Interviewer: The target is ADP-ribose pyrophosphatase from Rubrobacteraceae: MEYLYRSPWCSFRVDGVRLPDGVEIDYGVLESAGFAAVVPVTDEGKVVLVRQWRQPAGDFTLELPGGGLEGGEDPREAARRELLEETGYRAEDLSYLTLVHTSPGRSTETCHLFRCRAVRDRVGPRPEPTEFVSVVEMPLAEAVGEAFSGGITAATTVLGLLAVSTR

The starting minibinder is: MKKKEITLEELAEIIKEEALKIVGGKNVEPEVEVLKLPNGDYFAEVDIDDLDKIVHHTITPEANNYKVK

Predicted complex (target, then binder):
Amino acid sequence: MEYLYRSPWCSFRVDGVRLPDGVEIDYGVLESAGFAAVVPVTDEGKVVLVRQWRQPAGDFTLELPGGGLEGGEDPREAARRELLEETGYRAEDLSYLTLVHTSPGRSTETCHLFRCRAVRDRVGPRPEPTEFVSVVEMPLAEAVGEAFSGGITAATTVLGLLAVSTR
Amino acid sequence: MKKKEITLEELAEIIKEEALKIVGGKNVEPEVEVLKLPNGDYFAEVDIDDLDKIVHHTITPEANNYKVK
């Protein structure tokens, strides 16, 4: 195992893998900490999404609120914190949906998915000033439609929307 | 460094235009509310009733090179 890049947020390493026939190959692995995301639904039946710039995509995406786990943080607490910081909503009735590997063929990254009732909080804590952060609320059924039509392309967002829509 | 001075009404119009671009709104009449927050930021909410959508932003004047008067 050899690291080609290391940082607090992600690392890239090469693992030596011995196949059953004795052949050895190099296998590239993107090592990444897990993150938490939440499907927040208001009392009006709208899902609360975040529009943000994604450098690898070179475009804005429409995604569930969420973010990386901090210092051994409980994923449940991370989901609540990120929802409030990114959207100004508090999570009520926060419940666990599932855990997934986001791209198991290339990365160690996992996502803890939650759902909640979203309650507005206009006075909550704020992160440091950043670029435009847009919050978009739309009917849950319409967001599911966007996942099928290609308007929502983030895999964990699509998964979370479908999970909530099918119970 | 020179900051662009704008009124709340001008800020509301900028925010409305951005929200309509985000949701692809045409021929709609959104309602806009802008509130000044205790930390000096502004919270803006655009209610696009015809599309059953809401868009909101938190705007930090310094990051956008604005001064709201």

Designer: Every structure and outcome here is predicted, and none rests on a binding measurement.

Interviewer: The first variant is Leu35→Tyr + Asn39→Gly + Asn64→Gln. The binder's Leu35 has no steady partner, while its loop residues Asn39 and Asn64 graze the target's Arg126 and Phe132, respectively. What happens to the bound state?

Designer: It is predicted to be destabilised. Tyr35 reaches target Pro125, Gly39 loses contact and Gln64 still grazes Phe132, but no single edit can be blamed. The start remains the best design so far, and only edits that improve on the best are carried forward.

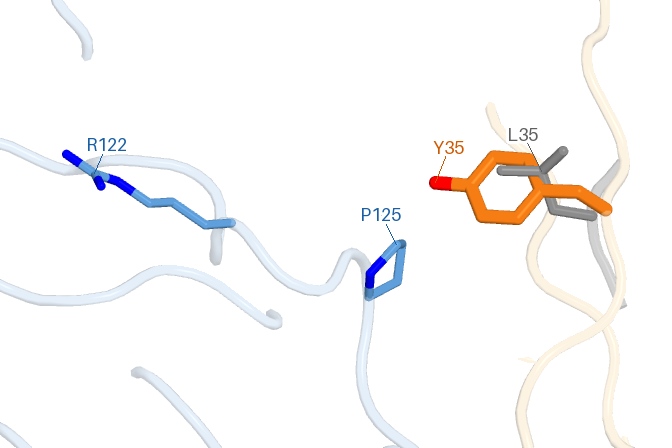
Leu35→Tyr near target Arg122 and Pro125, with the old side chain gray, the new one orange and target residues blue. Here and below, any dashes link polar atoms that lie close in one sampled model; a bond that most other predictions lack is treated as absent in the text.

Interviewer: On the binder's third strand, Lys53 lies against target Met138 and forms a salt bridge with Glu142, while Val55 meets target Val136. Does Lys53→Glu + Val55→Thr + Asn64→Arg help or hurt?

Designer: It hurts predicted binding badly, and no reliable pose emerges. Glutamate may repel Glu142, though the other edits could contribute.

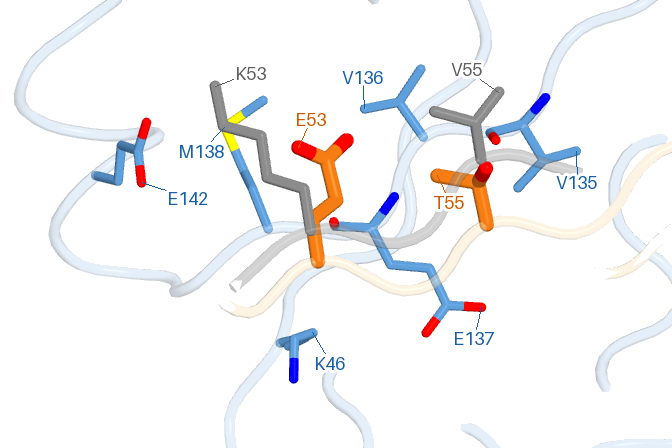
Lys53→Glu + Val55→Thr laid onto the earlier pose, with target Lys46, Val136, Met138 and Glu142.

Interviewer: Leu37, on the binder's first strand, rests against target Arg126. How does Leu37→Gln look?

Designer: Unremarkable, with predicted binding about unchanged, so leucine stays. Glutamine brushes target Glu128 instead, suggesting the original contact matters little.

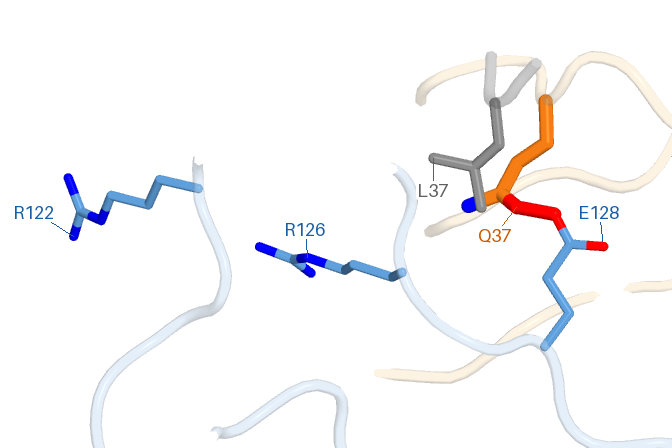
Leu37→Gln with target Arg122, Arg126 and Glu128.

Interviewer: Binder Ile54 meets target Glu137 through packing and a backbone hydrogen bond, and loop residue Thr60 skims target Pro129. After Ile54→Leu + Val55→Tyr + Thr60→Ala, does the binder attach better?

Designer: No, it is expected to attach far less well, and its placement is uncertain. Losing two strand-favoring, beta-branched residues may matter, or tyrosine may crowd target Val136.

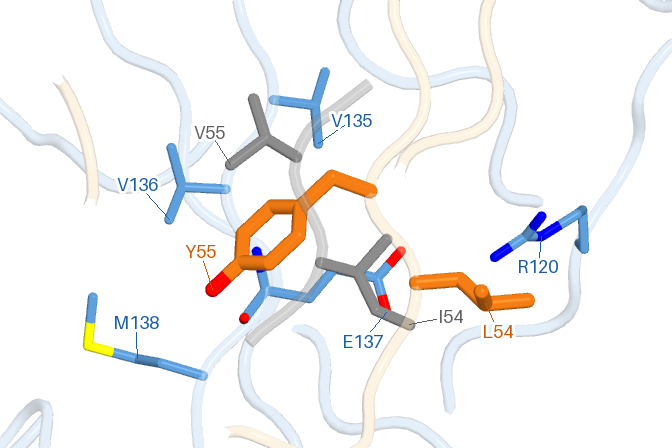
Ile54→Leu + Val55→Tyr laid onto the earlier pose, with target Arg120 and Val135 through Met138.

Interviewer: Gly25 sits in a binder loop without lasting target contact. Would you expect Gly25→Ala to destabilise the complex?

Designer: No, the complex is predicted to be stabilised, making this the best design so far. Ala25 has no partner either, but binder Phe43 now meets target Pro125. Alanine may stiffen the loop.

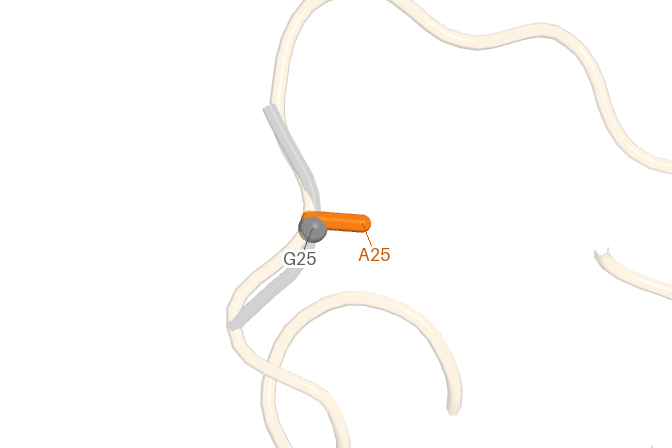
Gly25→Ala, with no target residue close enough to draw.

Interviewer: Binder Lys4 is another loop residue without a partner. How does Lys4→Ile affect the bound state?

Designer: The modelled bound state is essentially unaltered, probably because isoleucine does not engage the target either. Lysine stays.

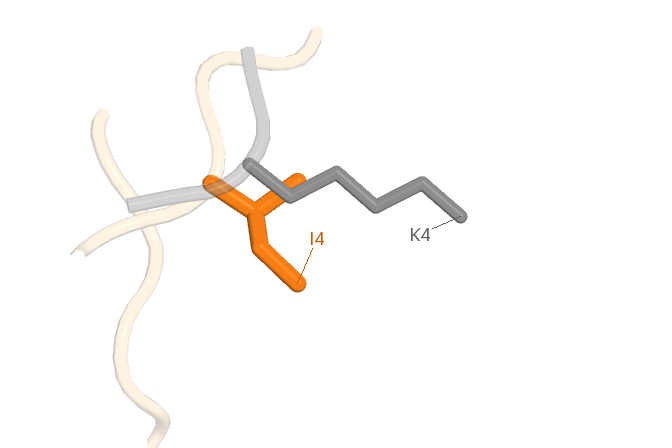
Lys4→Ile, with no target residue close enough to draw.

Interviewer: Does Lys53→His, at the salt bridge to target Glu142, help or hurt?

Designer: It hurts greatly in the prediction. Histidine touches target Met138 and hydrogen-bonds to Glu142, while binder Glu45 approaches the like-charged target Glu137. A mostly neutral ring seems a poor substitute for lysine's charge.

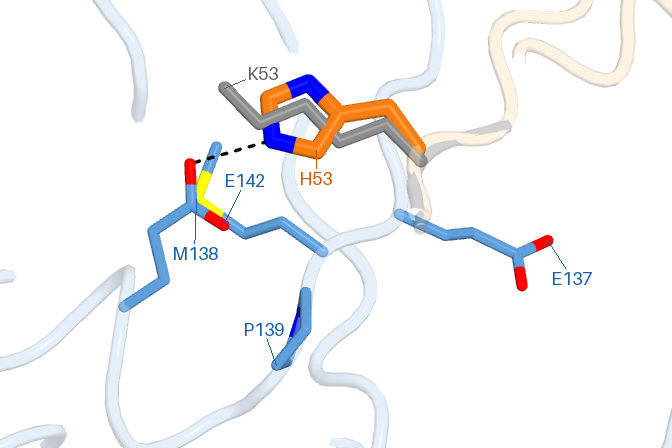
Lys53→His with target Glu137, Met138, Pro139 and Glu142.

Interviewer: Glu45, on the binder's second strand, forms a salt bridge with target Arg120. How does Glu45→Ile look?

Designer: Poor; computed binding deteriorates. Isoleucine finds no partner, and binder Thr58 leaves target Pro127. The lost charge pair is the likely cause.

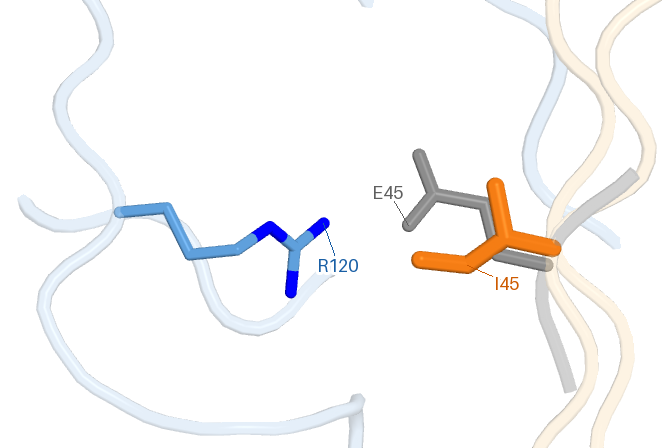
Glu45→Ile with target Arg120.

Interviewer: Ile22, in the binder's helix, leans on target Arg51. Does the binder attach better after Ile22→Leu?

Designer: No, it is predicted to attach less well. Leucine touches target Arg51 and Val136, but binder Thr58 loses its packing and Glu45 nears target Glu137. The different branching may shift the binder unfavorably.

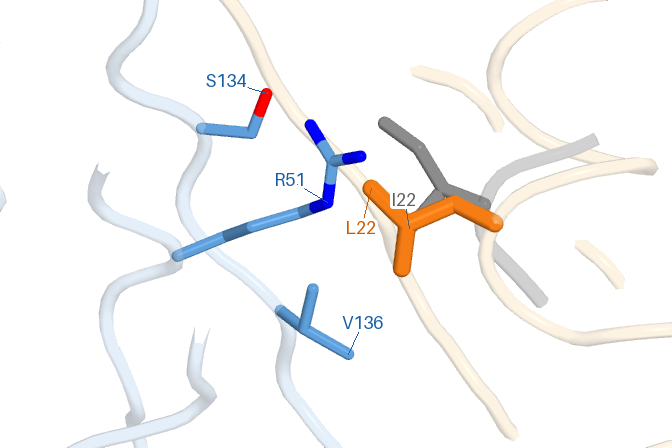
Ile22→Leu with target Arg51, Ser134 and Val136.

Interviewer: Would Ile54→Thr, opposite target Glu137, destabilise the complex?

Designer: Yes, that is the prediction. The backbone bond and packing survive, though binder Glu45 again approaches Glu137. Smaller, more polar threonine may pack less effectively.

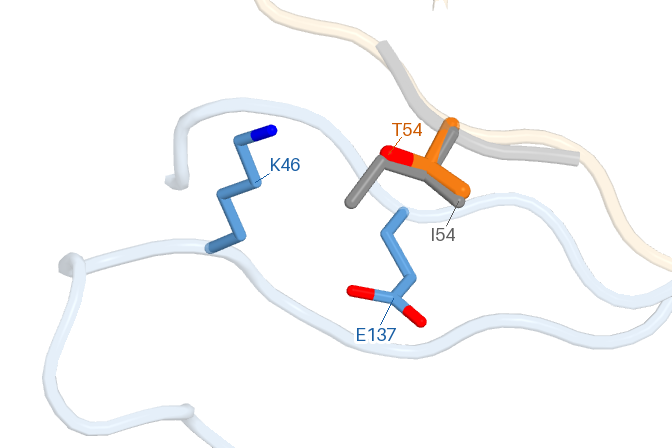
Ile54→Thr with target Lys46 and Glu137.

Interviewer: What does Glu45→Gly, replacing the partner of target Arg120, do to the bound state?

Designer: The modelled state is strongly destabilised. The salt bridge goes, as does binder Phe43's contact with target Pro125. Beyond removing the charge, as isoleucine does, glycine may loosen the strand.

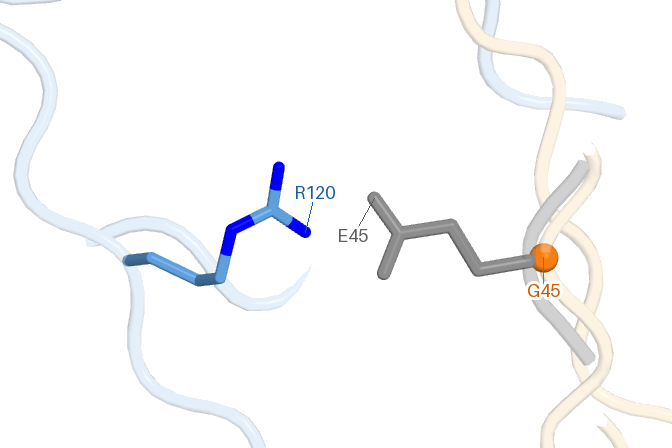
Glu45→Gly with target Arg120.

Interviewer: On that same strand, Phe43 lies against target Pro125. Does Phe43→His help or hurt?

Designer: It hurts predicted binding. Histidine still meets Pro125, so the contacts do not explain the loss.

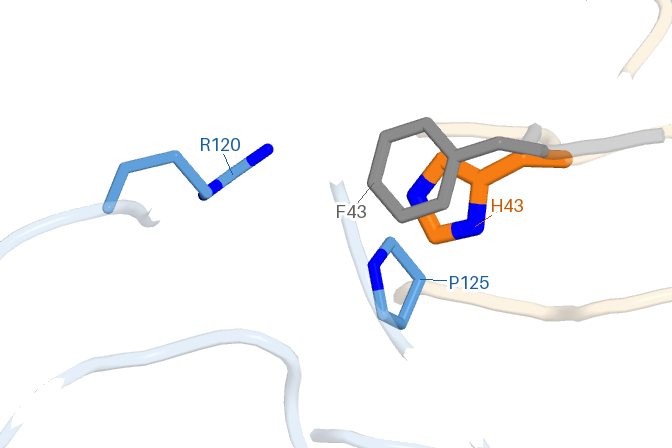
Phe43→His with target Arg120 and Pro125.

Interviewer: How does Ile54→Gly look, where the binder's backbone pairs with target Glu137?

Designer: Poor, with weaker binding expected. The pose changes, and Gly54's backbone bonds to target Lys46 instead. Isoleucine probably helps hold the strand in position.

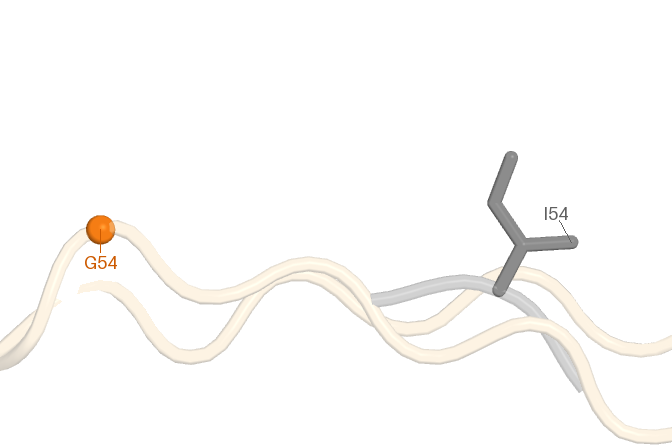
Ile54→Gly with the old binder laid onto the new pose and no target residue close enough to draw.

Interviewer: His57, on the binder's third strand, touches and hydrogen-bonds to target Ser134. Does His57→Trp make it attach better?

Designer: Yes, it is predicted to, and this becomes the best design so far. Tryptophan keeps both interactions and reaches target Phe132. Its larger ring seems to outweigh the packing lost at binder Phe43 and Thr58.

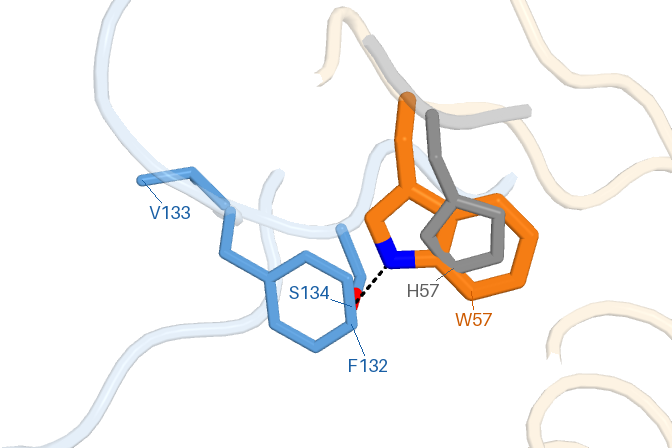
His57→Trp with target Phe132, Val133 and Ser134.

Interviewer: Would you expect Ile22→Trp, against target Arg51, to destabilise the complex?

Designer: Yes, severely, and the prediction offers no dependable pose. The ring is probably too bulky for this space.

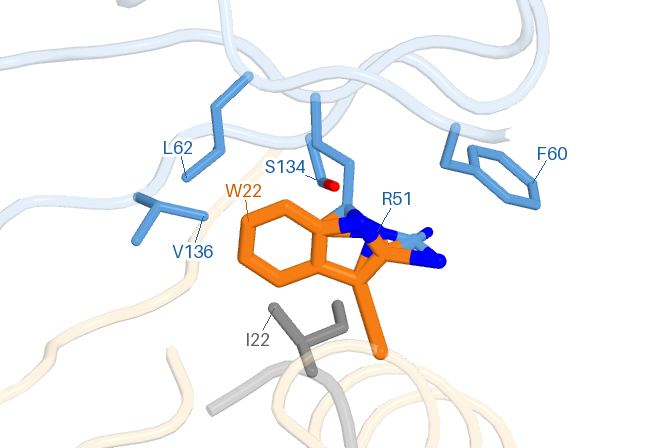
Ile22→Trp with target Arg51, Phe60, Leu62, Ser134 and Val136.

Interviewer: How does Lys53→Asn, facing target Met138 and Glu142, affect the bound state?

Designer: It is predicted to be greatly destabilised, with no trustworthy placement. Asparagine lacks lysine's reach and positive charge, an explanation that also fits glutamate and histidine.

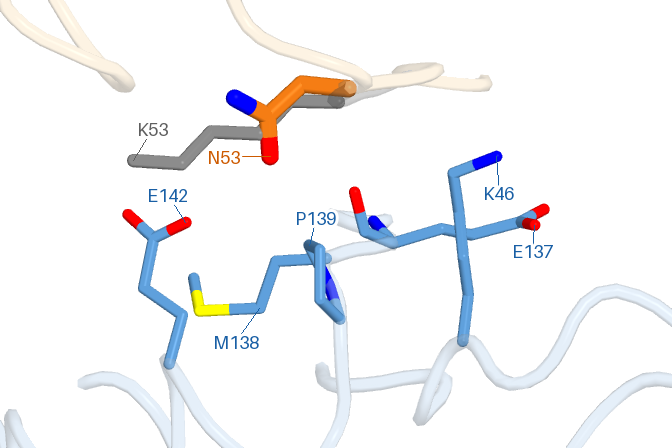
Lys53→Asn laid onto the earlier pose, with target Lys46, Met138 and Glu142.

Interviewer: Binder Trp57 spans target Phe132 and Ser134. Does Trp57→Tyr help or hurt?

Designer: It hurts computed binding sharply. Tyrosine still touches Ser134 but loses the hydrogen bond and Phe132. Binder Phe43 regains target Pro125, while Glu45 nears target Glu137. Ring shape and donor position apparently matter more than aromatic character alone.

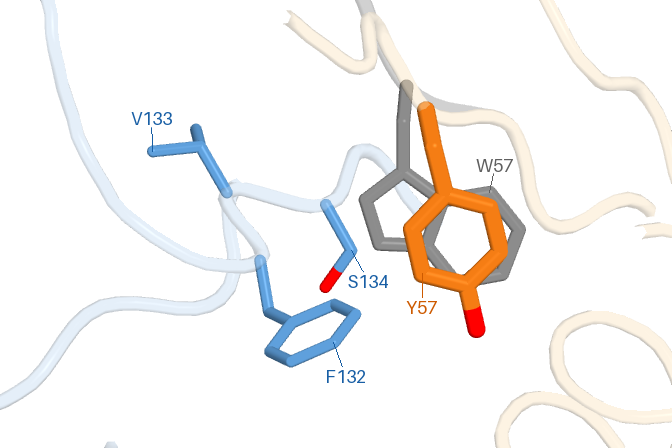
Trp57→Tyr with target Phe132, Val133 and Ser134.

Interviewer: How does Ile22→Val look at the contact with target Arg51?

Designer: Poor; predicted binding weakens, although the contact remains. Valine may underfill a space that isoleucine fits better than leucine or tryptophan does.

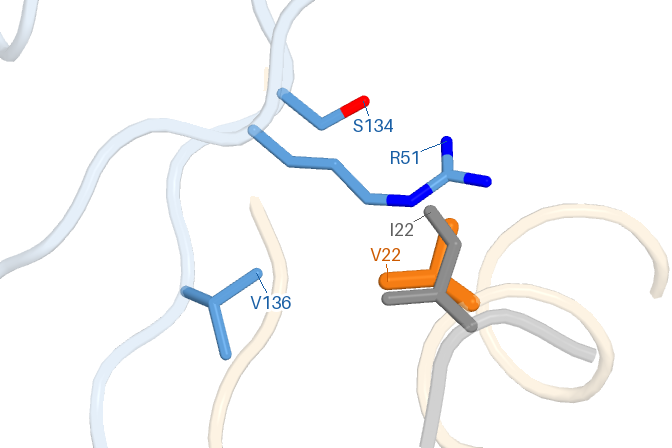
Ile22→Val with target Arg51, Ser134 and Val136.

Interviewer: Binder Phe43 now only grazes target Arg120. In the binder's loops, Asp49 has no partner and Asn64 brushes target Phe132. After Phe43→Leu + Asp49→Pro + Asn64→Phe, does it attach better?

Designer: Yes, it is expected to, and all three edits are kept. Leu43 settles against target Arg122, binder Glu45 adds a salt bridge to that arginine, and binder His56 meets target Arg120. Pro49 and Phe64 make no steady contact. Leucine may make room for Arg122, but the edits' effects cannot be separated.

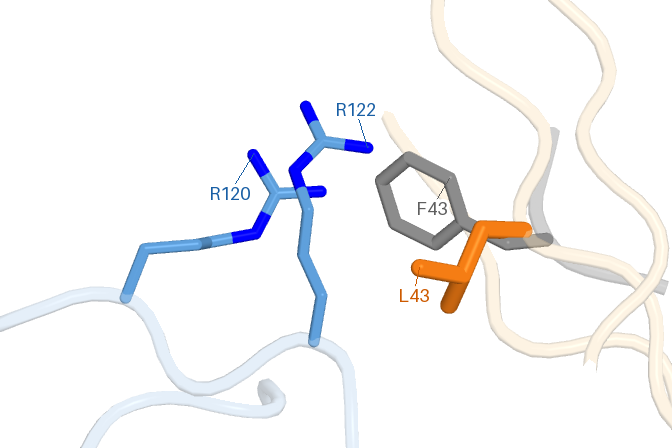
Phe43→Leu with target Arg120 and Arg122.

Interviewer: Which design is best overall?

Designer: That one, carrying Gly25→Ala + Phe43→Leu + Asp49→Pro + His57→Trp + Asn64→Phe. It is predicted to bind far better than the start, with a confidently modelled interface. Its sequence is: MKKKEITLEELAEIIKEEALKIVGAKNVEPEVEVLKLPNGDYLAEVDIPDLDKIVHWTITPEAFNYKVK

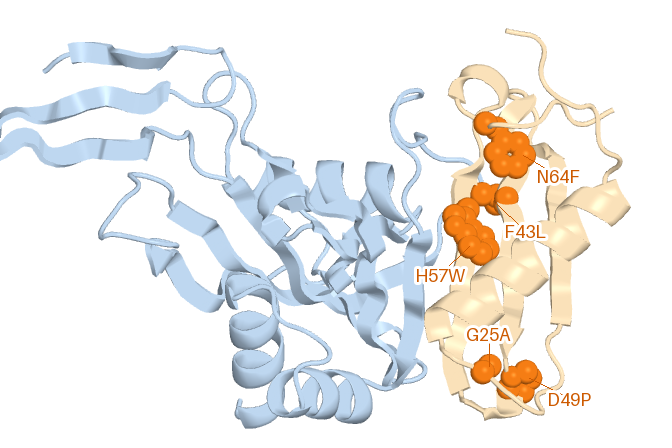
The final complex, with the target pale blue, the binder pale orange and side chains that differ from the start as orange spheres.

Interviewer: What does this target want from a binder?

Designer: The predictions favor a strand whose Ile54 and His56 pair with the backbone of target Glu137 and Val135, with binder Val55 against target Val136. Complementary charges surround it: binder Asp52 meets target Lys46, Lys53 meets target Glu142, and Glu45 meets target Arg120 and Arg122.

They also favor isoleucine at binder position 22, against target Arg51, and tryptophan at 57, hydrogen-bonded to target Ser134. Alanine at 25 seems to help indirectly, while leucine at 43 is supported only alongside its companion edits. They argue against removing the charges at 45 and 53, putting glycine in the contacting strands, or using histidine at 43, threonine at 54 or tyrosine at 57. At position 22, even close relatives of isoleucine are disfavored.